# Side-chain swaps in a nanobody against UPF0235 protein HOK11_00330

The target is UPF0235 protein HOK11_00330, from Alphaproteobacteria: MGVDRPWEVHKDGIRLRLRVTPRARHNAINGILDASAETGGPALKVSVTAPPADGKANAAVLALLAKALHVPKSSLSVIAGAAGRNKLIHIPGDGPTLIPMLEALVDEEAGSTAPKRGNERAKK

The starting nanobody, numbered sequentially like the target: EVQLVESGGGLVQAGGSLRLSCAASGSISSRFIMRWYRQAPGKQRELVASIFRRGTTVYVDSVKGRFTISRDNAENTLYLQMNSLKPEDTAVYYCWDWPGGDADDDYWGQGTQVTVSS

Predicted complex (target, then binder):
Amino acid sequence: MGVDRPWEVHKDGIRLRLRVTPRARHNAINGILDASAETGGPALKVSVTAPPADGKANAAVLALLAKALHVPKSSLSVIAGAAGRNKLIHIPGDGPTLIPMLEALVDEEAGSTAPKRGNERAKK
Amino acid sequence: EVQLVESGGGLVQAGGSLRLSCAASGSISSRFIMRWYRQAPGKQRELVASIFRRGTTVYVDSVKGRFTISRDNAENTLYLQMNSLKPEDTAVYYCWDWPGGDADDDYWGQGTQVTVSS
């Protein structure tokens, strides 16, 4: 069974789901947050030192992603969740070129055996 | 402040190999992403390869299978092994270090010339 990714490939680029922690001690990309009802799917965890007010966290998130993905910051946009922690980012460009960088960002926490709590048998 | 010193460039015939080194000065508690870039005469600087904190590597298509980026964290040194060199690989090669992940806290080396003769 394939694991859902925090991104979807579209003809005009990629849409990337994020979970953002503002006012963190460090800027960082912290791997994948597993899907939940709150996020609607897996999300890439991102921490920024910037405060959440006045769009500062959003600007810091876009700057961090642009540098990590090697794309122009001005090409990125927040297309959903601008006021909340769960955000959807549009990354224009050629999907095949972007995917290896995105996979590397996810692999920052590769090998993490995020503890499974609760049993999975009672799925009704 | 991080200072980066590249070495290992030079003149090599097509089909040959070179290994570039980039030594980072100072104490770095963590490294987020390191990269090699190159700039050929009359062209814009372009990405060659990236290595991420956990060691995952990404290459541009033109160097896949020929170049290998690697890192020795204990020595704070980034490497680029370049095999099967072609004249179009001729460029000044720069290392880039983003140790803390802060968008404004990245560092560039001064560059090392690689010249591949046909």

Nothing here was tested at the bench, so every structure and every change in binding is a model's prediction.

1. The F32I mutant has lower predicted affinity than the starting design. In the nanobody's CDR1, F32 rests against I29 on a target strand, whereas isoleucine only grazes the target's I29 and E108. The shorter, branched side chain probably cannot cover the surface that the ring does, and a new contact between the nanobody's D106 and the target's K67 does not make up for it.

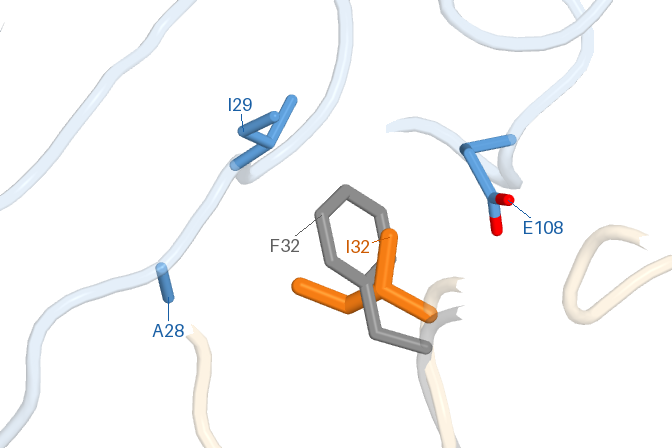
F32I near target A28, I29 and E108, with the old binder overlaid on the new pose, the old side chain gray, the new one orange and target residues blue. Each close-up shows one of several predicted models, with close polar atoms joined by dashes; only those that persist from model to model count as bonds in the text.

2. F32R/R35S/W96F/G101E is predicted to bind far more weakly than the starting design. The model cannot place this mutant reliably, so only the old contacts guide us. F32 lay against the target's I29, R35 hydrogen-bonded to the backbone of target K67 and A68, and W96 in CDR3 leaned on K67, while G101 was peripheral. Several supports change together, and no single swap can be blamed.

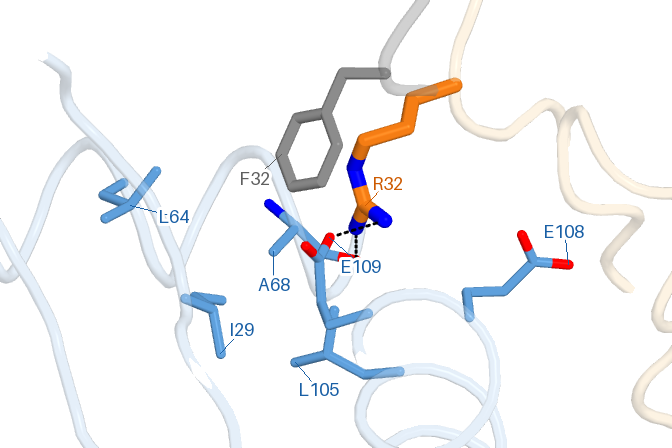
F32R with target I29, L64, A68, L105 and E108.

3. I33L/R53K/R54G/D106G is far inferior by the score. In CDR2, R53 made a salt bridge and a backbone hydrogen bond to the target's E108, and R54 bonded to the backbone of target D107 and E108. Neither replacement holds a steady contact. L33 loosens the fit against target A68, and G106 gives up the salt bridge to target K67, although the nanobody's D105 takes that over. Releasing E108 is a plausible cause, but it is not tested separately.

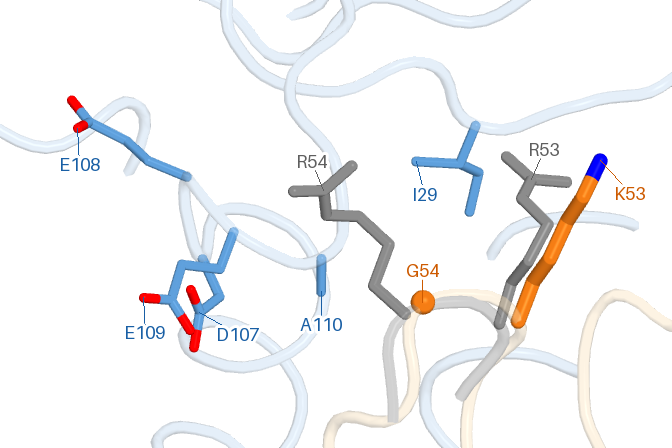
R54G and R53K beside target D107, E108 and E109.

4. With R35N alone, predicted affinity is much lower, and the docking becomes uncertain. The arginine in CDR1 donates hydrogen bonds to the backbone of the target's K67 and A68, near the end of a helix, where carbonyl oxygens tend to lack partners. Asparagine can donate too, but it is probably too short to get there, and it has no positive charge to suit the helix end.

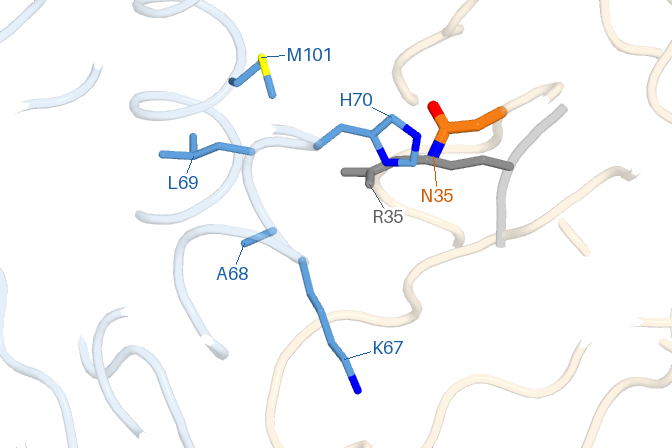
R35N with target K67, A68, L69 and H70.

5. S50L/F52Y/G100R/D104S is predicted to bind much more weakly, and no dependable complex emerges. Of the replaced residues, only F52 in CDR2 was closely engaged, lying against the target's M101, A104, L105 and E108. A tyrosine hydroxyl could be awkward on that mostly nonpolar patch, and the larger L50 and R100 could crowd the interface, but these remain guesses.

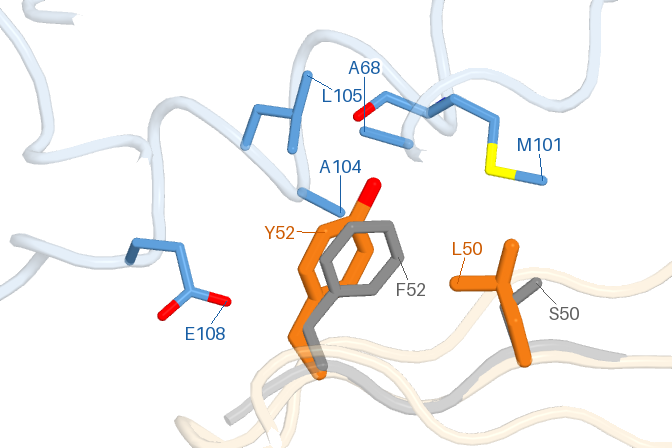
F52Y and S50L, overlaid on the earlier pose, with target M101, A104, L105 and E108.

6. For F32Y/I33F/R35L/R53H, predicted affinity is far lower. The swaps alter the nonpolar contacts with the target's I29 and A68, remove the side chain that bonds to its K67 and A68 backbone, and replace the arginine paired with its E108. The mutant's placement is too doubtful to read. Given R35N, losing R35 may be enough to account for this, so we learn little about the new rings.

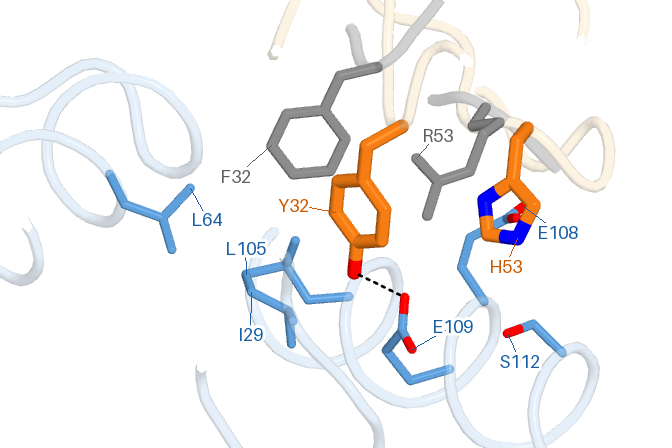
F32Y and R53H near target I29, L105 and E108.

7. F32Y/S50D/R53K/R54L comes out far inferior by the score. K53 keeps a positive charge but not the salt bridge to the target's E108, perhaps because lysine lacks arginine's broad hydrogen-bonding head. L54 does engage, bonding to E108 through its backbone and lying against target E108, G111 and S112. Y32 only skims target I29 and L105. D50 puts a charge near the target's nonpolar M101, which loses its contact with the nanobody's F52 and gains one with framework L47.

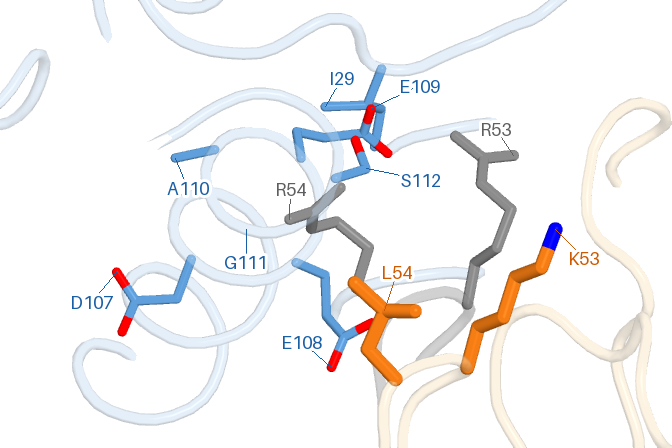
R54L and R53K with target E108, G111 and S112.

8. The R35V/W98M/G100W/D102Y mutant is predicted to bind far more weakly, with no trustworthy arrangement of the chains. Valine cannot make the side-chain hydrogen bonds of R35, and methionine replaces the CDR3 tryptophan that covered the target's L64, K67 and A68. Both swaps affect the hold on the same helix. G100 and D102 were only marginally in contact, and the effect of adding rings there cannot be separated out.

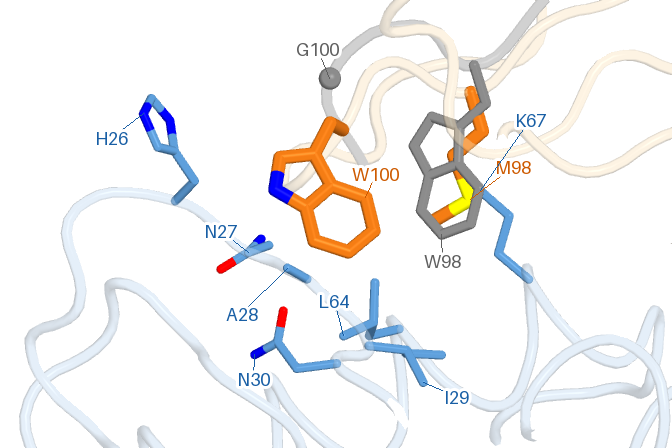
W98M and G100W, overlaid on the earlier pose, near target N27, L64 and K67.

9. R35E gives much lower predicted affinity, and the model again fails to settle on a complex. Glutamate cannot donate hydrogen bonds to the backbone of the target's K67 and A68, and its charge should be repelled by carbonyl oxygens. Taken with R35N, this suggests that the site needs a long, positively charged donor and that polarity alone is not enough.

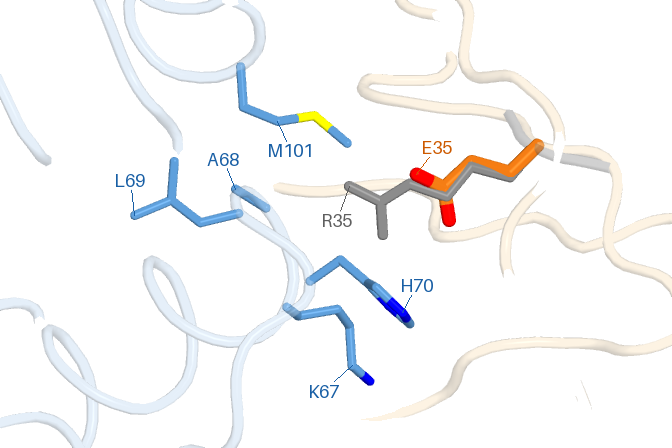
R35E, overlaid on the earlier pose, with target K67, A68, L69 and H70.

10. W98T is far inferior to the starting design by the score. The tryptophan spans L64, K67 and A68 on the target helix, while threonine manages only a faint touch on K67. Elsewhere the nanobody's F32 gains a contact with target A68, and its T56 forms hydrogen bonds to target E108. These evidently do not replace a broad ring laid across the helix.

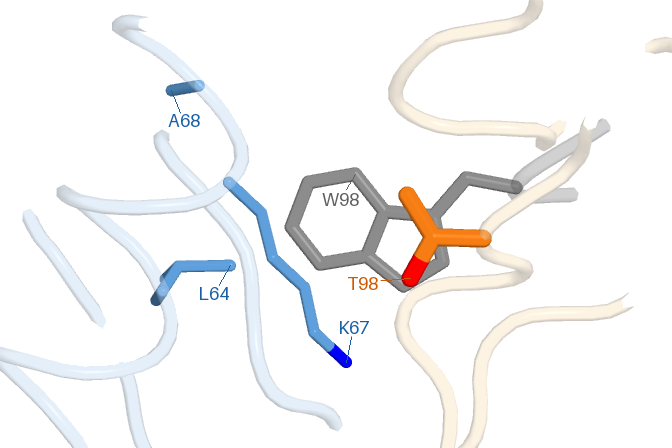
W98T against target L64, K67 and A68.

11. F52I is predicted to bind more weakly. Isoleucine keeps contact with the target's A104 and E108 but lets go of M101 and L105, the large hydrophobic residues of the patch. The nanobody also moves, and its R53 loses the backbone hydrogen bond to E108. Branching close to the main chain may leave isoleucine poorly shaped to reach along this helix.

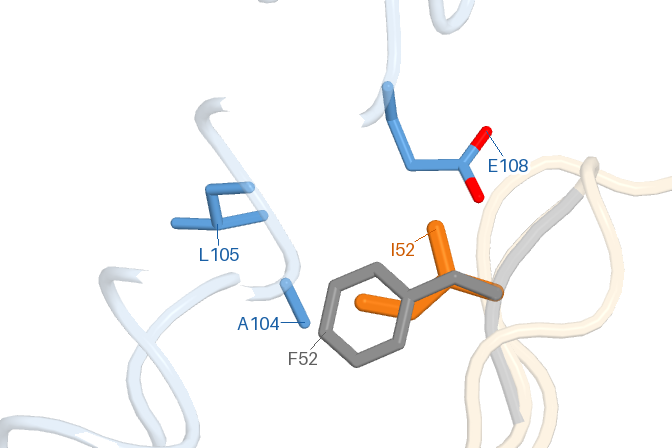
F52I with target A104, L105 and E108, the old binder overlaid on the new pose.

12. F52L is predicted to bind more tightly and becomes the best design so far. The nanobody adjusts its seat, and leucine keeps the contacts that phenylalanine had with the target's M101, A104, L105 and E108. Leucine branches one carbon farther out than isoleucine, which may be why it reaches the whole patch. An aromatic ring is apparently not required, though the contacts do not explain the gain over phenylalanine.

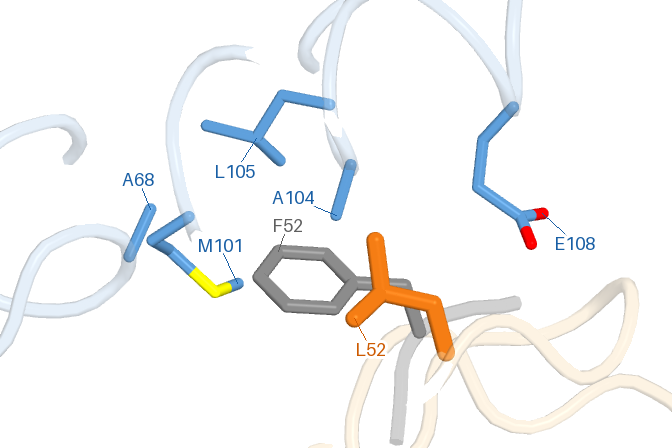
F52L with target M101, A104, L105 and E108.

13. M34Q/L52F/R54S/G101T, made on the F52L design, has higher predicted affinity and is carried forward as the best design so far. The restored F52 lies against the target's M101, A104 and L105. S54 keeps the backbone hydrogen bond to target E108 and adds another, as suits a small hydroxyl beside an acid. In CDR3, the backbone bond from position 101 moves from target H26 to N27. Q34, like the methionine before it, has no lasting contact with the target. As the nanobody resettles, its F32, S50 and A103 pick up the target's E108, M101 and A63 respectively, while its D104 loses hydrogen bonds to target N27 and K67. The gain belongs to the set and does not show that phenylalanine beats leucine.

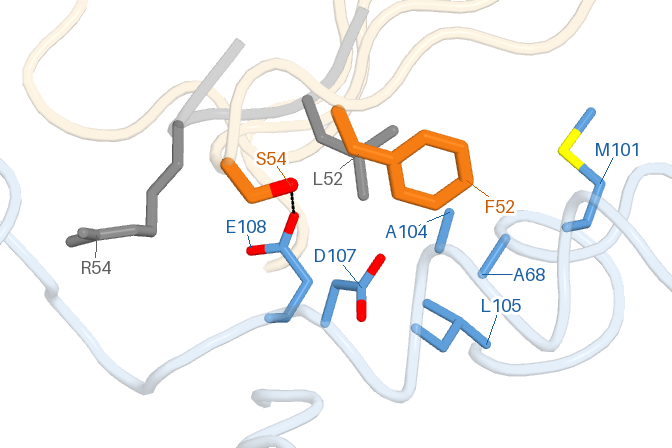
L52F and R54S with target M101, A104, L105 and E108.

14. F52M/G100R/T101E/A103D is far inferior by the score to the best design so far. No reliable placement is found. F52 had covered the target's M101, A104 and L105, T101 had bonded through its backbone to target N27, and A103 had nestled against target A63 with a backbone bond to K67. The new charges may be hard to fit into this close-lying stretch of CDR3, but the flexible methionine could also contribute.

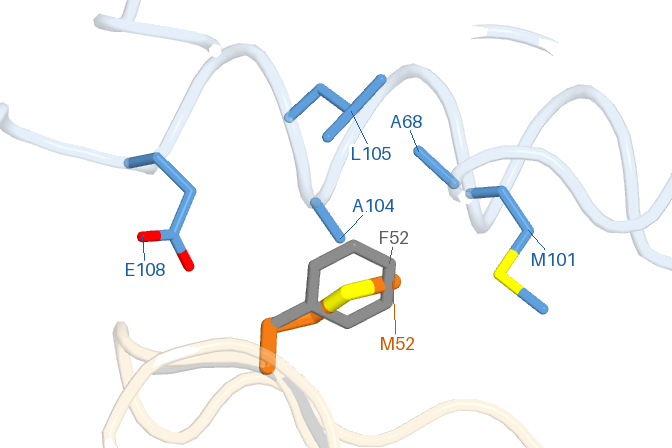
F52M, overlaid on the earlier pose, with target M101, A104 and L105.

15. Predicted affinity is much lower for F32N/I33L/F52L/A103R, whose binding mode is left unresolved. Asparagine replaces a ring that now contacts the target's I29, L105 and E108, and leucine changes the shape presented to target A68. Arginine takes the place of the small alanine beside target A63, close to the positive K67. Since F52L was favorable alone in the starting design, the other swaps are likelier suspects, although the background has changed.

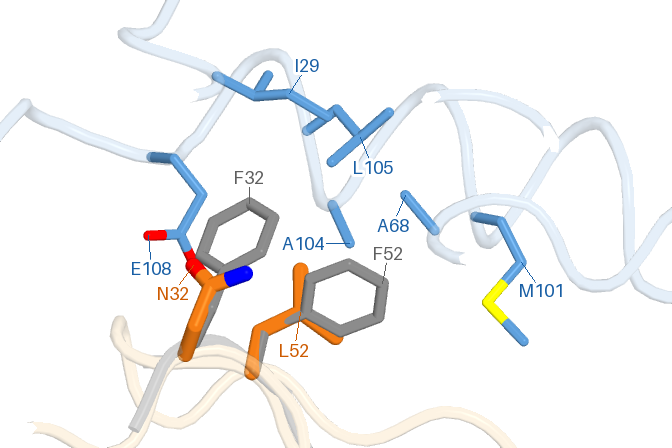
F52L and F32N, overlaid on the earlier pose, with target I29, M101, A104 and L105.

16. The F32L mutant is predicted to bind more weakly than the best design so far. Leucine still meets the target's I29 and E108 but no longer L105, and the nanobody's S50 comes away from target M101. As with F32I, a smaller aliphatic residue seems to underfill the space, which here runs from the target's strand to its helix.

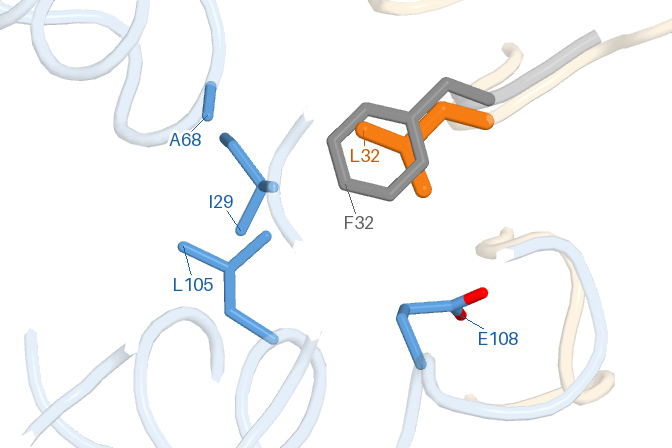
F32L with target I29, A68, L105 and E108.

17. R53G/Y59F/D102E/D106Y is far inferior by the score. G53 abandons the target's E108, and Y106 lies against target K67 without the charge to pair with it, so both salt bridges go. F59 loses a marginal touch on target T97, while E102 gains contacts with target H26 and A28. The nanobody shifts, its F32 and S54 losing interactions with E108 and its S50 leaving target M101. The lost charge pairs probably outweigh the new packing.

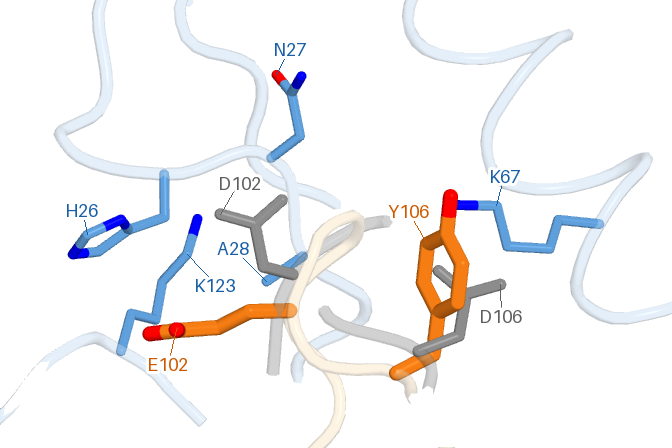
D102E and D106Y near target H26, A28 and K67, the old binder overlaid on the new pose.

The best design overall is mutant 13, which differs from the start by M34Q/R54S/G101T, position 52 having returned to phenylalanine. It is predicted to bind far more tightly than the starting nanobody, and its interface is modelled with confidence.

Its sequence: EVQLVESGGGLVQAGGSLRLSCAASGSISSRFIQRWYRQAPGKQRELVASIFRSGTTVYVDSVKGRFTISRDNAENTLYLQMNSLKPEDTAVYYCWDWPGTDADDDYWGQGTQVTVSS

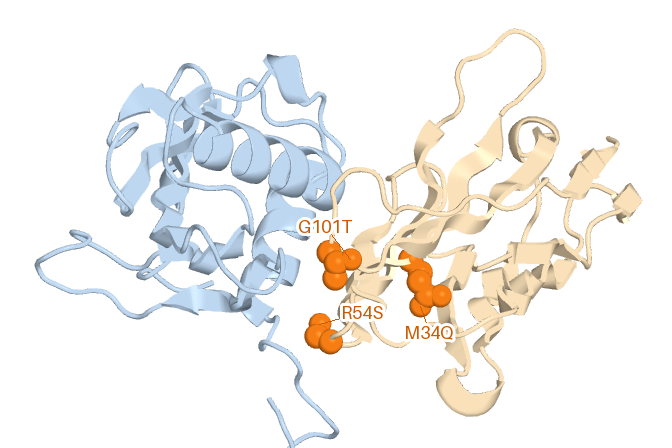
The final complex, with the target pale blue, the binder pale orange and side chains that differ from the start as orange spheres.

The predictions favor a binder that holds two target helices and the loop residues just beyond them. On the helix bearing L64, K67 and A68, they call for a long, positive hydrogen-bond donor at nanobody position 35 and a broad ring at 98. Single swaps away from R35 and W98 are each very costly. The nanobody's I33, W96, small A103 and acidic D106 complete this side, though none was varied alone, and its framework Y37 and L47 meet the target's H70.

On the helix bearing M101, A104 and L105, the predictions favor phenylalanine or leucine at nanobody position 52 over isoleucine, with S50, T56 and V58 alongside. At position 32, phenylalanine is preferred to either leucine or isoleucine for covering the target's I29 and reaching L105. The target's E108 is best served by R53 with S54 beside it, and its N27 by the backbone of T101, although these preferences rest on combined swaps.

The changes to avoid are shortening or reversing the charge of R35, shrinking F32 or W98, and placing isoleucine at 52. More tentatively, the predictions also disfavor giving up the salt bridge to the target's E108 and crowding bulky or charged side chains into nanobody positions 100 to 103.